# Mutating a nanobody against the UPF0102 protein SACS_1235

The target is SACS_1235, a UPF0102 family protein from Acetobacteraceae. The site of interest combines the face of a helix with a neighbouring loop and strand.

Target sequence: MAYQAGKQAEDAAAEFLARQGYTPLARRLRTPCGEIDLLVANDEWLLAIEVKQRTTLSEARYALSPQQSQRLLRAFAFILETRPDWQRPNTRLDVLVIDKTGRIEQIEDALRLY

Starting nanobody (VHH) sequence: QVQLVESGGGLVQAGGSLRLSCAASGLTDILLAMAWFRRAPGKEREFVAAIYLATGVTYYADSVKGRFTISRDHAKNTVSLQMNSLRPEDTAVYYCAALRLTGKTRLYPPSSYDYWGQGTRVTVSA

Predicted structure:
Amino acid sequence: MAYQAGKQAEDAAAEFLARQGYTPLARRLRTPCGEIDLLVANDEWLLAIEVKQRTTLSEARYALSPQQSQRLLRAFAFILETRPDWQRPNTRLDVLVIDKTGRIEQIEDALRLY
Amino acid sequence: QVQLVESGGGLVQAGGSLRLSCAASGLTDILLAMAWFRRAPGKEREFVAAIYLATGVTYYADSVKGRFTISRDHAKNTVSLQMNSLRPEDTAVYYCAALRLTGKTRLYPPSSYDYWGQGTRVTVSA
Repeated sequence: MAYQAGKQAEDAAAEFLARQGYTPLARRLRTPCGEIDLLVANDEWLLAIEVKQRTTLSEARYALSPQQSQRLLRAFAFILETRPDWQRPNTRLDVLVIDKTGRIEQIEDALRLY
Repeated sequence: QVQLVESGGGLVQAGGSLRLSCAASGLTDILLAMAWFRRAPGKEREFVAAIYLATGVTYYADSVKGRFTISRDHAKNTVSLQMNSLRPEDTAVYYCAALRLTGKTRLYPPSSYDYWGQGTRVTVSA
């Protein structure tokens, strides 16, 4: 079966975060409120990751639509409230943007940019 | 920015009841939880109760379990604290606090909370 482009981007994002010392907890995590692309953690942080793929990084600065932001926030809240084993002292929602050349930009705390 | 406004404080006799309300307004940050803290004269702020806003799950300090009930009404960003069987030791200024979804996650420490109201005084007479 042909390899899908979205999976390749998610694999690259997961490897990028692993090199930064984050342990993957879940991929394509479904909740009643929406789906989280990646959930990763270290000792101090639990990160929800939205993976975006664009032709250039300048186009990728569009982080999240208001509607998508609400769905992701509701999903993340549900996870925090129902999975105490995954809780860490700090939480954040980031966007990882991957361009066609394979470069990755991490937009930390992406919802604060709106 | 988010603003929290408490109401419902006052003077009540021991054994009585009082209901506090907290309304959040301002910027539309997603909140993980809202909580009540209190400060008695000469003491530090102490946790009273908290509620997760997505699921409605509640937590209580041992000193108030069975007497106080935190609830959210059908309007988001508004919580209430029903206080029954009040005792003189419940006398305090009660503060509403809100915890943003992203940031700290622990419910009991006051340092976790991003937003605070100015407080409403509750006095319980013997």

All structures and binding outcomes here are computed rather than measured. Residues are numbered sequentially along each chain, not by an antibody scheme. Each step mutates the parent sequence, meaning the best binder so far, in its variable loops, CDR1, CDR2 or CDR3.

## Step 1

Q: What does K104H, in CDR3, do to the starting design?

A: It is predicted to weaken binding. Lys104 only grazes the target's Pro89 and Asn90, whereas histidine makes a hydrogen bond to Asn90. However, the binder's Leu101 loses contact with target Phe76, and that nonpolar packing may be worth more than the new bond.

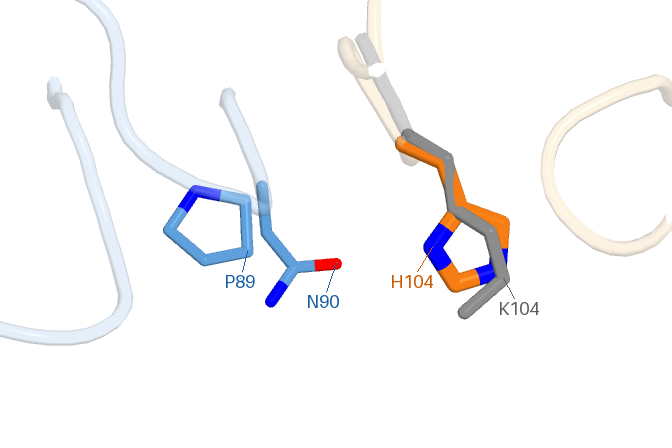
K104H beside target Pro89 and Asn90, with the old side chain in gray, the new one in orange and target residues in blue. Here and below, any dashes link polar atoms that lie close in one sampled model; the discussion ignores those that don't recur across predictions.

## Step 2

Q: How do T55R in CDR2 and R106L in CDR3 fare together?

A: The pair is predicted to be harmful. Arg55 adds contact with target Phe78 and Thr82 but lacks threonine's side-chain hydrogen bond to Glu81. Leu106 meets target Pro89, where Arg106 had no stable partner. Target Glu81 gains bonds from the binder's Gly56 and Val57 backbone and loses contact with its Leu32. These mixed changes do not clearly explain the result.

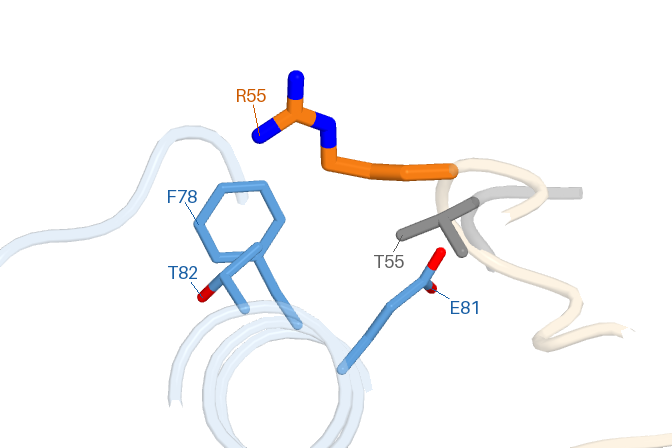
T55R with target Phe78, Glu81 and Thr82.

## Step 3

Q: What follows from introducing two aromatic rings, with A54Y and R106F?

A: They are predicted to weaken binding. In the parent sequence, the backbone of Ala54 bonds to target Glu81, and Arg106 has no lasting contact. The mutant cannot be placed reliably on the target. Tyrosine may crowd the helix, but either mutation could be responsible.

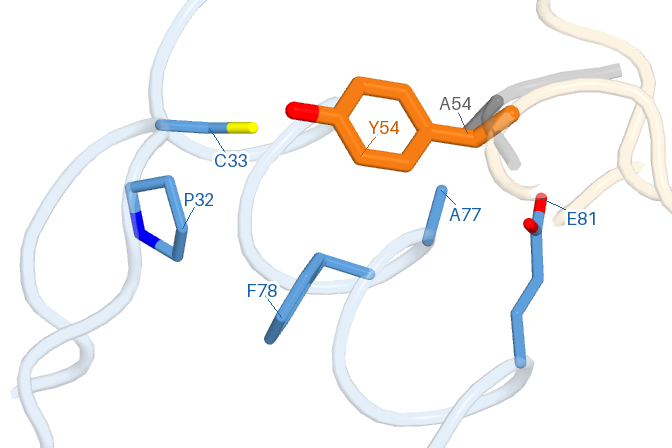
A54Y with target Pro32, Cys33, Ala77, Phe78 and Glu81.

## Step 4

Q: T105Q lengthens a polar side chain in CDR3. What is the effect?

A: The mutation is predicted to be harmful. Gln105 keeps the backbone bond to target Pro89 and still rests against Thr91. It gains a hydrogen bond to Thr91 but loses the one threonine made to the target's Arg88 backbone, which suggests that the two bonds are not interchangeable.

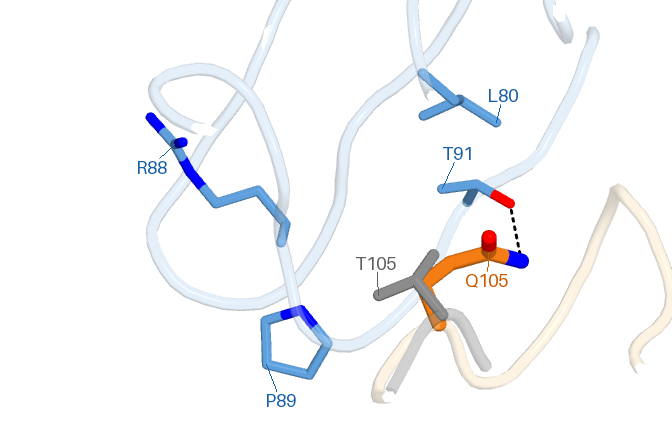
T105Q with target Leu80, Arg88, Pro89 and Thr91.

## Step 5

Q: What happens when T55N trades a hydroxyl for an amide?

A: This is predicted to weaken binding greatly. Thr55 lies against target Glu81 and bonds to it through both backbone and side chain, while the asparagine mutant has no dependable modelled position. Polarity alone seems insufficient here, and threonine's compact, branched shape may matter.

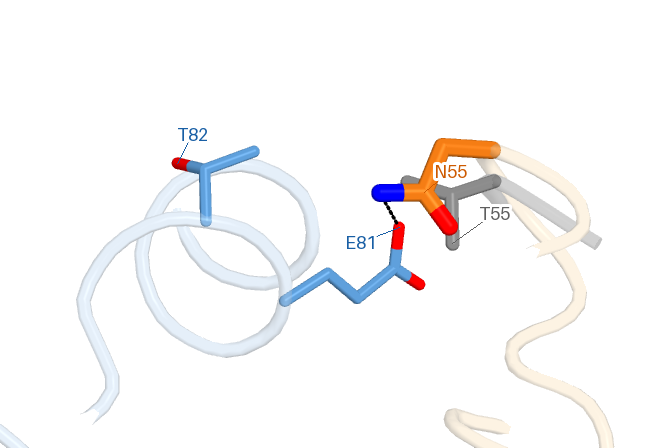
T55N beside target Glu81 and Thr82.

## Step 6

Q: How does CDR3 respond to G103L with Y108K?

A: The combination is predicted to be very harmful, and no convincing complex emerges. Gly103 makes backbone hydrogen bonds to Thr91 on the target strand, whereas Tyr108 has no consistent contact. Such a close approach may leave no room for leucine, although the effect of Y108K cannot be separated out.

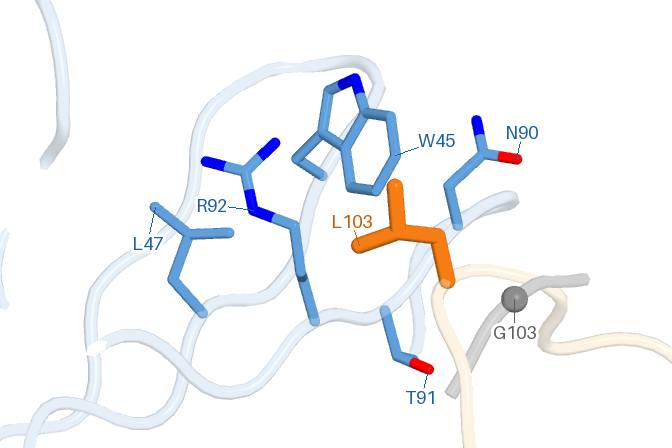
G103L, with the variant laid onto the earlier design's pose, near target Trp45, Leu47, Asn90, Thr91 and Arg92.

## Step 7

Q: T105V and R106I make two neighbours nonpolar. What results?

A: Together they are predicted to weaken binding sharply, and the binder's placement becomes uncertain. Valine has threonine's shape but no hydroxyl to bond with the target's Arg88 backbone. That is a plausible cause, though replacing Arg106 may contribute even without a steady contact to lose.

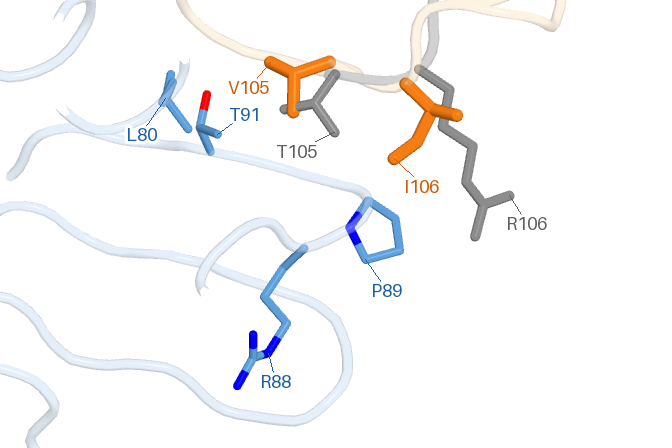
T105V and R106I with target Leu80, Arg88, Pro89 and Thr91.

## Step 8

Q: What if Y52G removes a ring from CDR2 while L101F adds one to CDR3?

A: The exchange is predicted to be harmful. In the parent sequence, Tyr52 leans on target Glu81, and Leu101 sits against the nonpolar patch of Leu73, Phe76 and Ala77. The mutant has no trustworthy binding geometry, so lost support at 52 and crowding at 101 both remain possible.

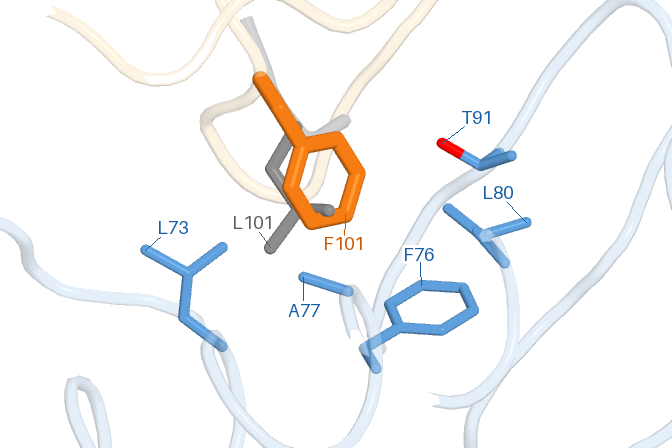
L101F with target Leu73, Phe76, Ala77, Leu80 and Thr91.

## Step 9

Q: What comes of removing a methyl group through T105S?

A: It is predicted to be harmless, with binding about unchanged, and is not carried forward. Serine gives up the packing against target Thr91 but keeps the hydrogen bonds to the Arg88 and Pro89 backbone. Those bonds appear to matter more than the methyl group.

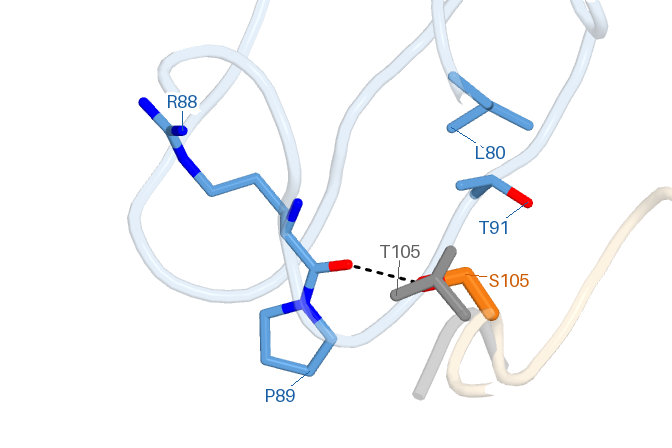
T105S with target Leu80, Arg88, Pro89 and Thr91.

## Step 10

Q: How does the design fare with both T55V and T105N?

A: The pair is predicted to strengthen binding, and this mutant becomes the parent sequence. Val55 loses the side-chain bond to target Glu81, keeps its backbone bond and packing there, and adds contact with Phe78, a suitable partner for a nonpolar group. Asn105 preserves the bonds to target Arg88 and Pro89 and the packing against Thr91.

The binder's Gly56 and Val57 now make backbone bonds to Glu81, and Val57 rests against it, while Leu32 no longer does. Similar changes accompanied a loss in step 2, so they cannot be the whole explanation. Neither mutation is tested alone, so the gain belongs to the pair.

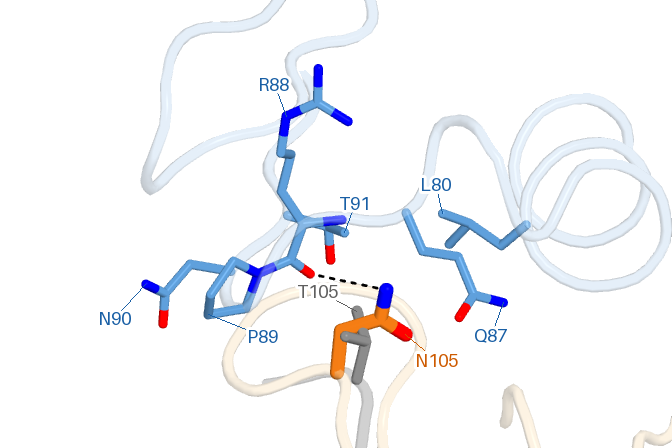
T105N with target Leu80, Gln87, Arg88, Pro89, Asn90 and Thr91.

## Step 11

Q: What does G56P do in CDR2 of the new parent sequence?

A: It is predicted to be very harmful. Proline lacks the backbone NH that lets glycine bond to target Glu81. The binder shifts: Ala54 and Val55 lose their Glu81 bonds too, and Tyr52 loses a bond it makes to target Gln87 in this parent sequence. New contacts, from binder Ile30 to target Leu111 and from Ala54 to target Leu73 and Arg74, evidently do not compensate.

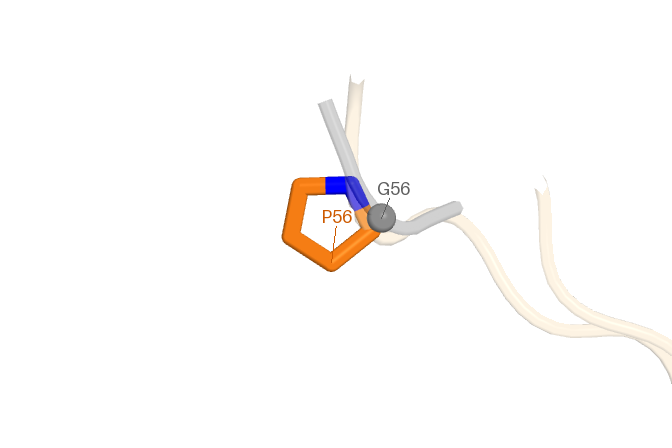
G56P, with the old binder laid onto the new pose and no target residue close enough to draw.

## Step 12

Q: V55H and V57K put larger, polar residues on both sides of the binder's Gly56. What is the outcome?

A: They are predicted to weaken binding substantially. His55 still touches target Phe78 and Glu81 but loses its backbone bond, Lys57 loses both of valine's interactions with Glu81, and the Gly56 bond disappears. The likely cost is the breakup of the backbone cradle around this glutamate.

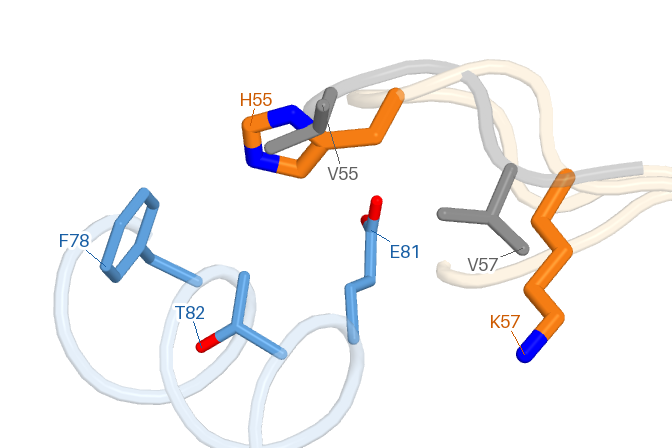
V55H and V57K with target Phe78, Glu81 and Thr82.

## Step 13

Q: What is the effect of trimming side chains in CDR1 and CDR2 with T28S and Y52A?

A: The pair is predicted to be very harmful, leaving no reliable model of the complex. Thr28 has no regular target partner, whereas Tyr52 lies against target Glu81 and bonds to Gln87. Losing tyrosine is the likelier cause, consistent with step 8, though neither step isolates it.

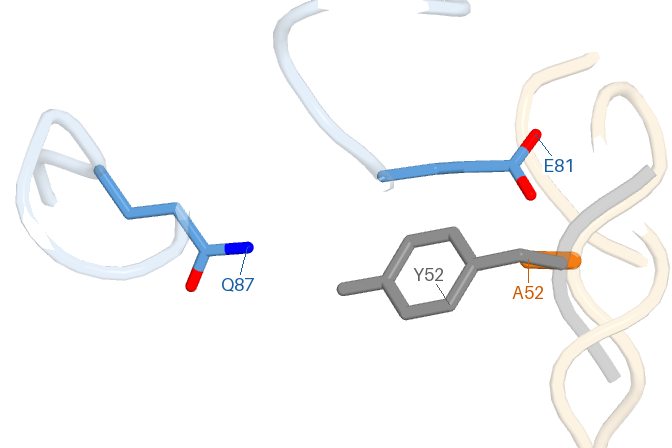
Y52A beside target Glu81 and Gln87.

## Step 14

Q: G56K places a positive charge near the target's Glu81. How does it fare?

A: It is predicted to weaken binding severely. Gly56 bonds to Glu81 through its backbone, and with lysine the binder finds no well-defined position. Since both lysine and proline do poorly, the loop may depend on glycine's small size or its unusual backbone angles.

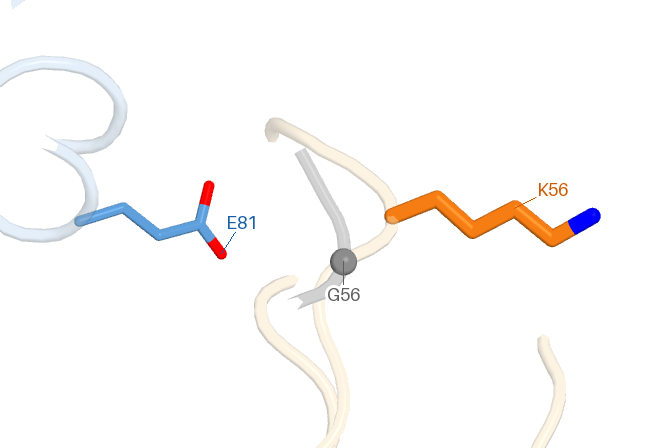
G56K beside target Glu81.

## Step 15

Q: What happens when K104T shortens a CDR3 side chain?

A: The mutation is predicted to be harmful. Both residues merely brush target Pro89 and Asn90, so the contacts offer no explanation. Taken with step 1, the result hints that lysine's charge or flexibility is useful.

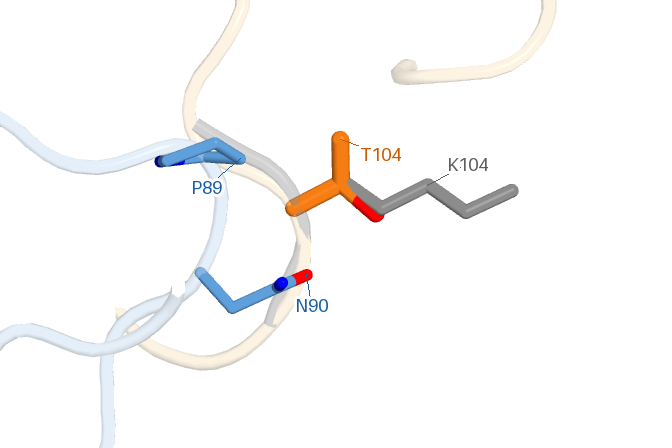
K104T with target Pro89 and Asn90.

## Step 16

Q: What does R106H do on its own?

A: It is predicted to weaken binding. In the current parent sequence, Arg106 lies against target Pro89, and the shorter histidine makes no lasting contact. Reach may matter, but so may charge, since leucine touched Pro89 in step 2 and that pair also lost ground.

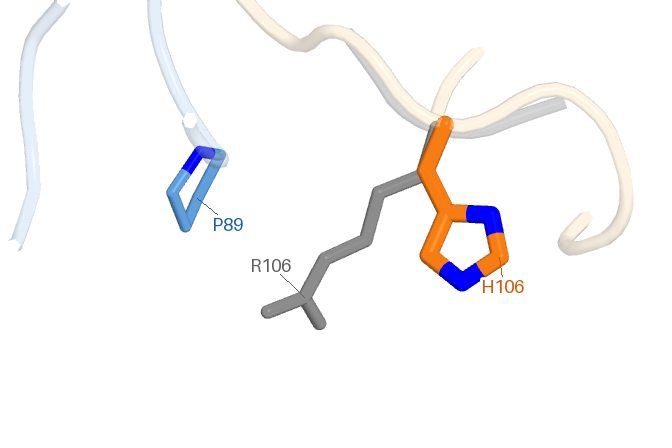
R106H beside target Pro89.

## Step 17

Q: How does L32M, a swap of nonpolar residues in CDR1, affect the design?

A: It is predicted to be harmless but brings no gain, so leucine stays. Leu32 touches target Ala77 and Leu80, while methionine keeps only Leu80. The contact from this position to Ala77 seems dispensable.

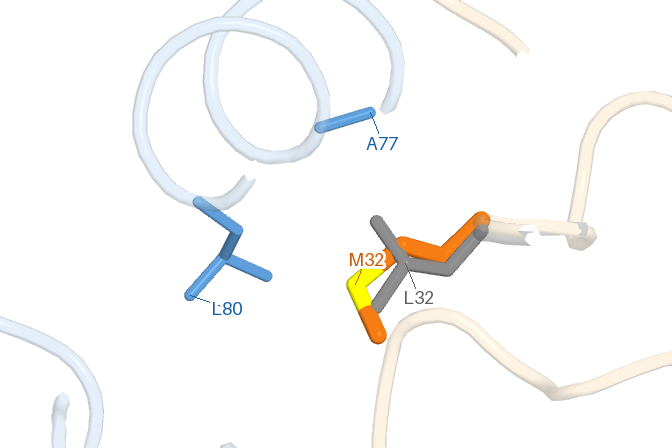
L32M with target Ala77 and Leu80.

## Step 18

Q: What follows when L27W brings a large ring into CDR1?

A: Predicted binding stays about level, making the mutation harmless, and the parent sequence is retained. Neither residue engages the target consistently, which probably explains why the added bulk makes so little difference.

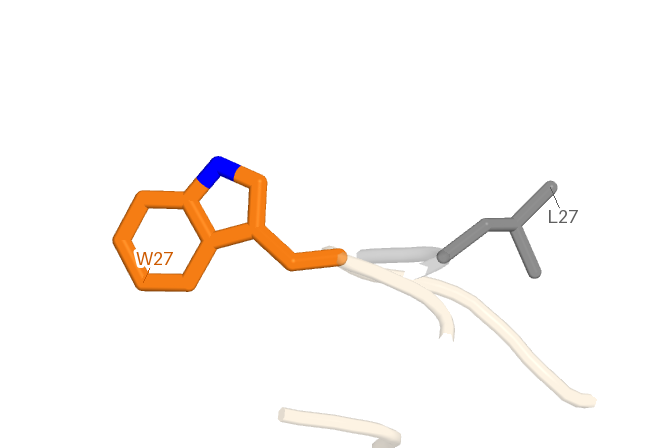
L27W, with no target residue near enough to be drawn.

## Step 19

Q: L101I moves the branch point of a CDR3 side chain. What is the effect?

A: It is predicted to be very helpful and is carried forward. Like leucine, Ile101 sits against target Leu73, Phe76 and Ala77 and makes a backbone bond to Thr91. The binder's Ile30 even loses its contact with Leu73, so the contacts alone do not explain the large gain. Isoleucine may fit the patch more snugly, or favor an extended backbone beside the target strand.

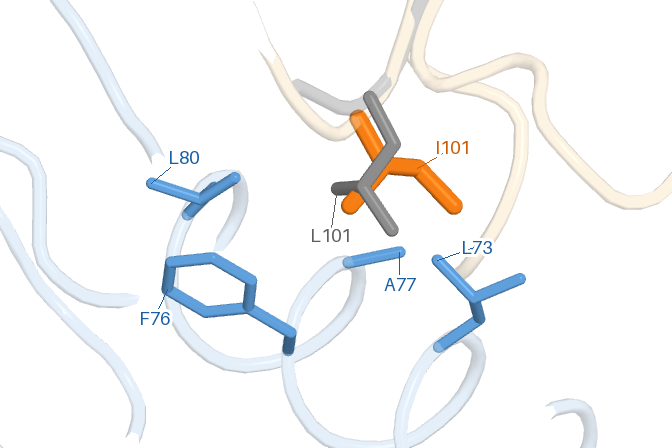
L101I with target Leu73, Phe76, Ala77 and Leu80.

## The resulting design

The best design overall carries T55V, L101I and T105N, which together are predicted to strengthen binding greatly over the start. Its interface is modelled with confidence.

Final sequence: QVQLVESGGGLVQAGGSLRLSCAASGLTDILLAMAWFRRAPGKEREFVAAIYLAVGVTYYADSVKGRFTISRDHAKNTVSLQMNSLRPEDTAVYYCAALRITGKNRLYPPSSYDYWGQGTRVTVSA

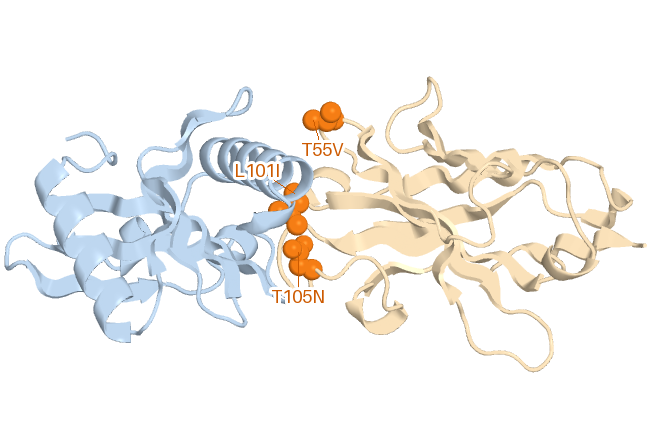
The whole final complex, with the target in pale blue, the binder in pale orange and the side chains changed by T55V, L101I and T105N as orange spheres.

## What this target wants from a binder

The predictions favor a CDR2 that surrounds target Glu81 with backbone hydrogen bonds from binder positions 54 to 57. The preferred arrangement has small Ala54, a compact branched residue at 55, glycine at 56 and valine at 57, with Tyr52 reaching target Gln87.

In CDR3, they favor isoleucine at 101 against the target's Leu73, Phe76 and Ala77, and glycine at 103 alongside target Thr91. Position 105 appears to need a short polar side chain that can bond to the target's Arg88 backbone, as threonine, serine and asparagine do. The binder's Lys104 and Arg106 are worth keeping despite their modest contacts. In CDR1, Asp29 bonds to target Gln70 but is untested, and the single swaps at 27 and 32 change little.

The predictions argue against replacing binder Gly56, or placing asparagine at 55 or glutamine at 105. Paired mutations also caution against shrinking Tyr52, enlarging 54, 55, 57, 101 or 103, and making 105 nonpolar. An added contact or an opposite charge is no guarantee of better predicted binding here, and preserving the backbone hydrogen bonds is a sounder starting point.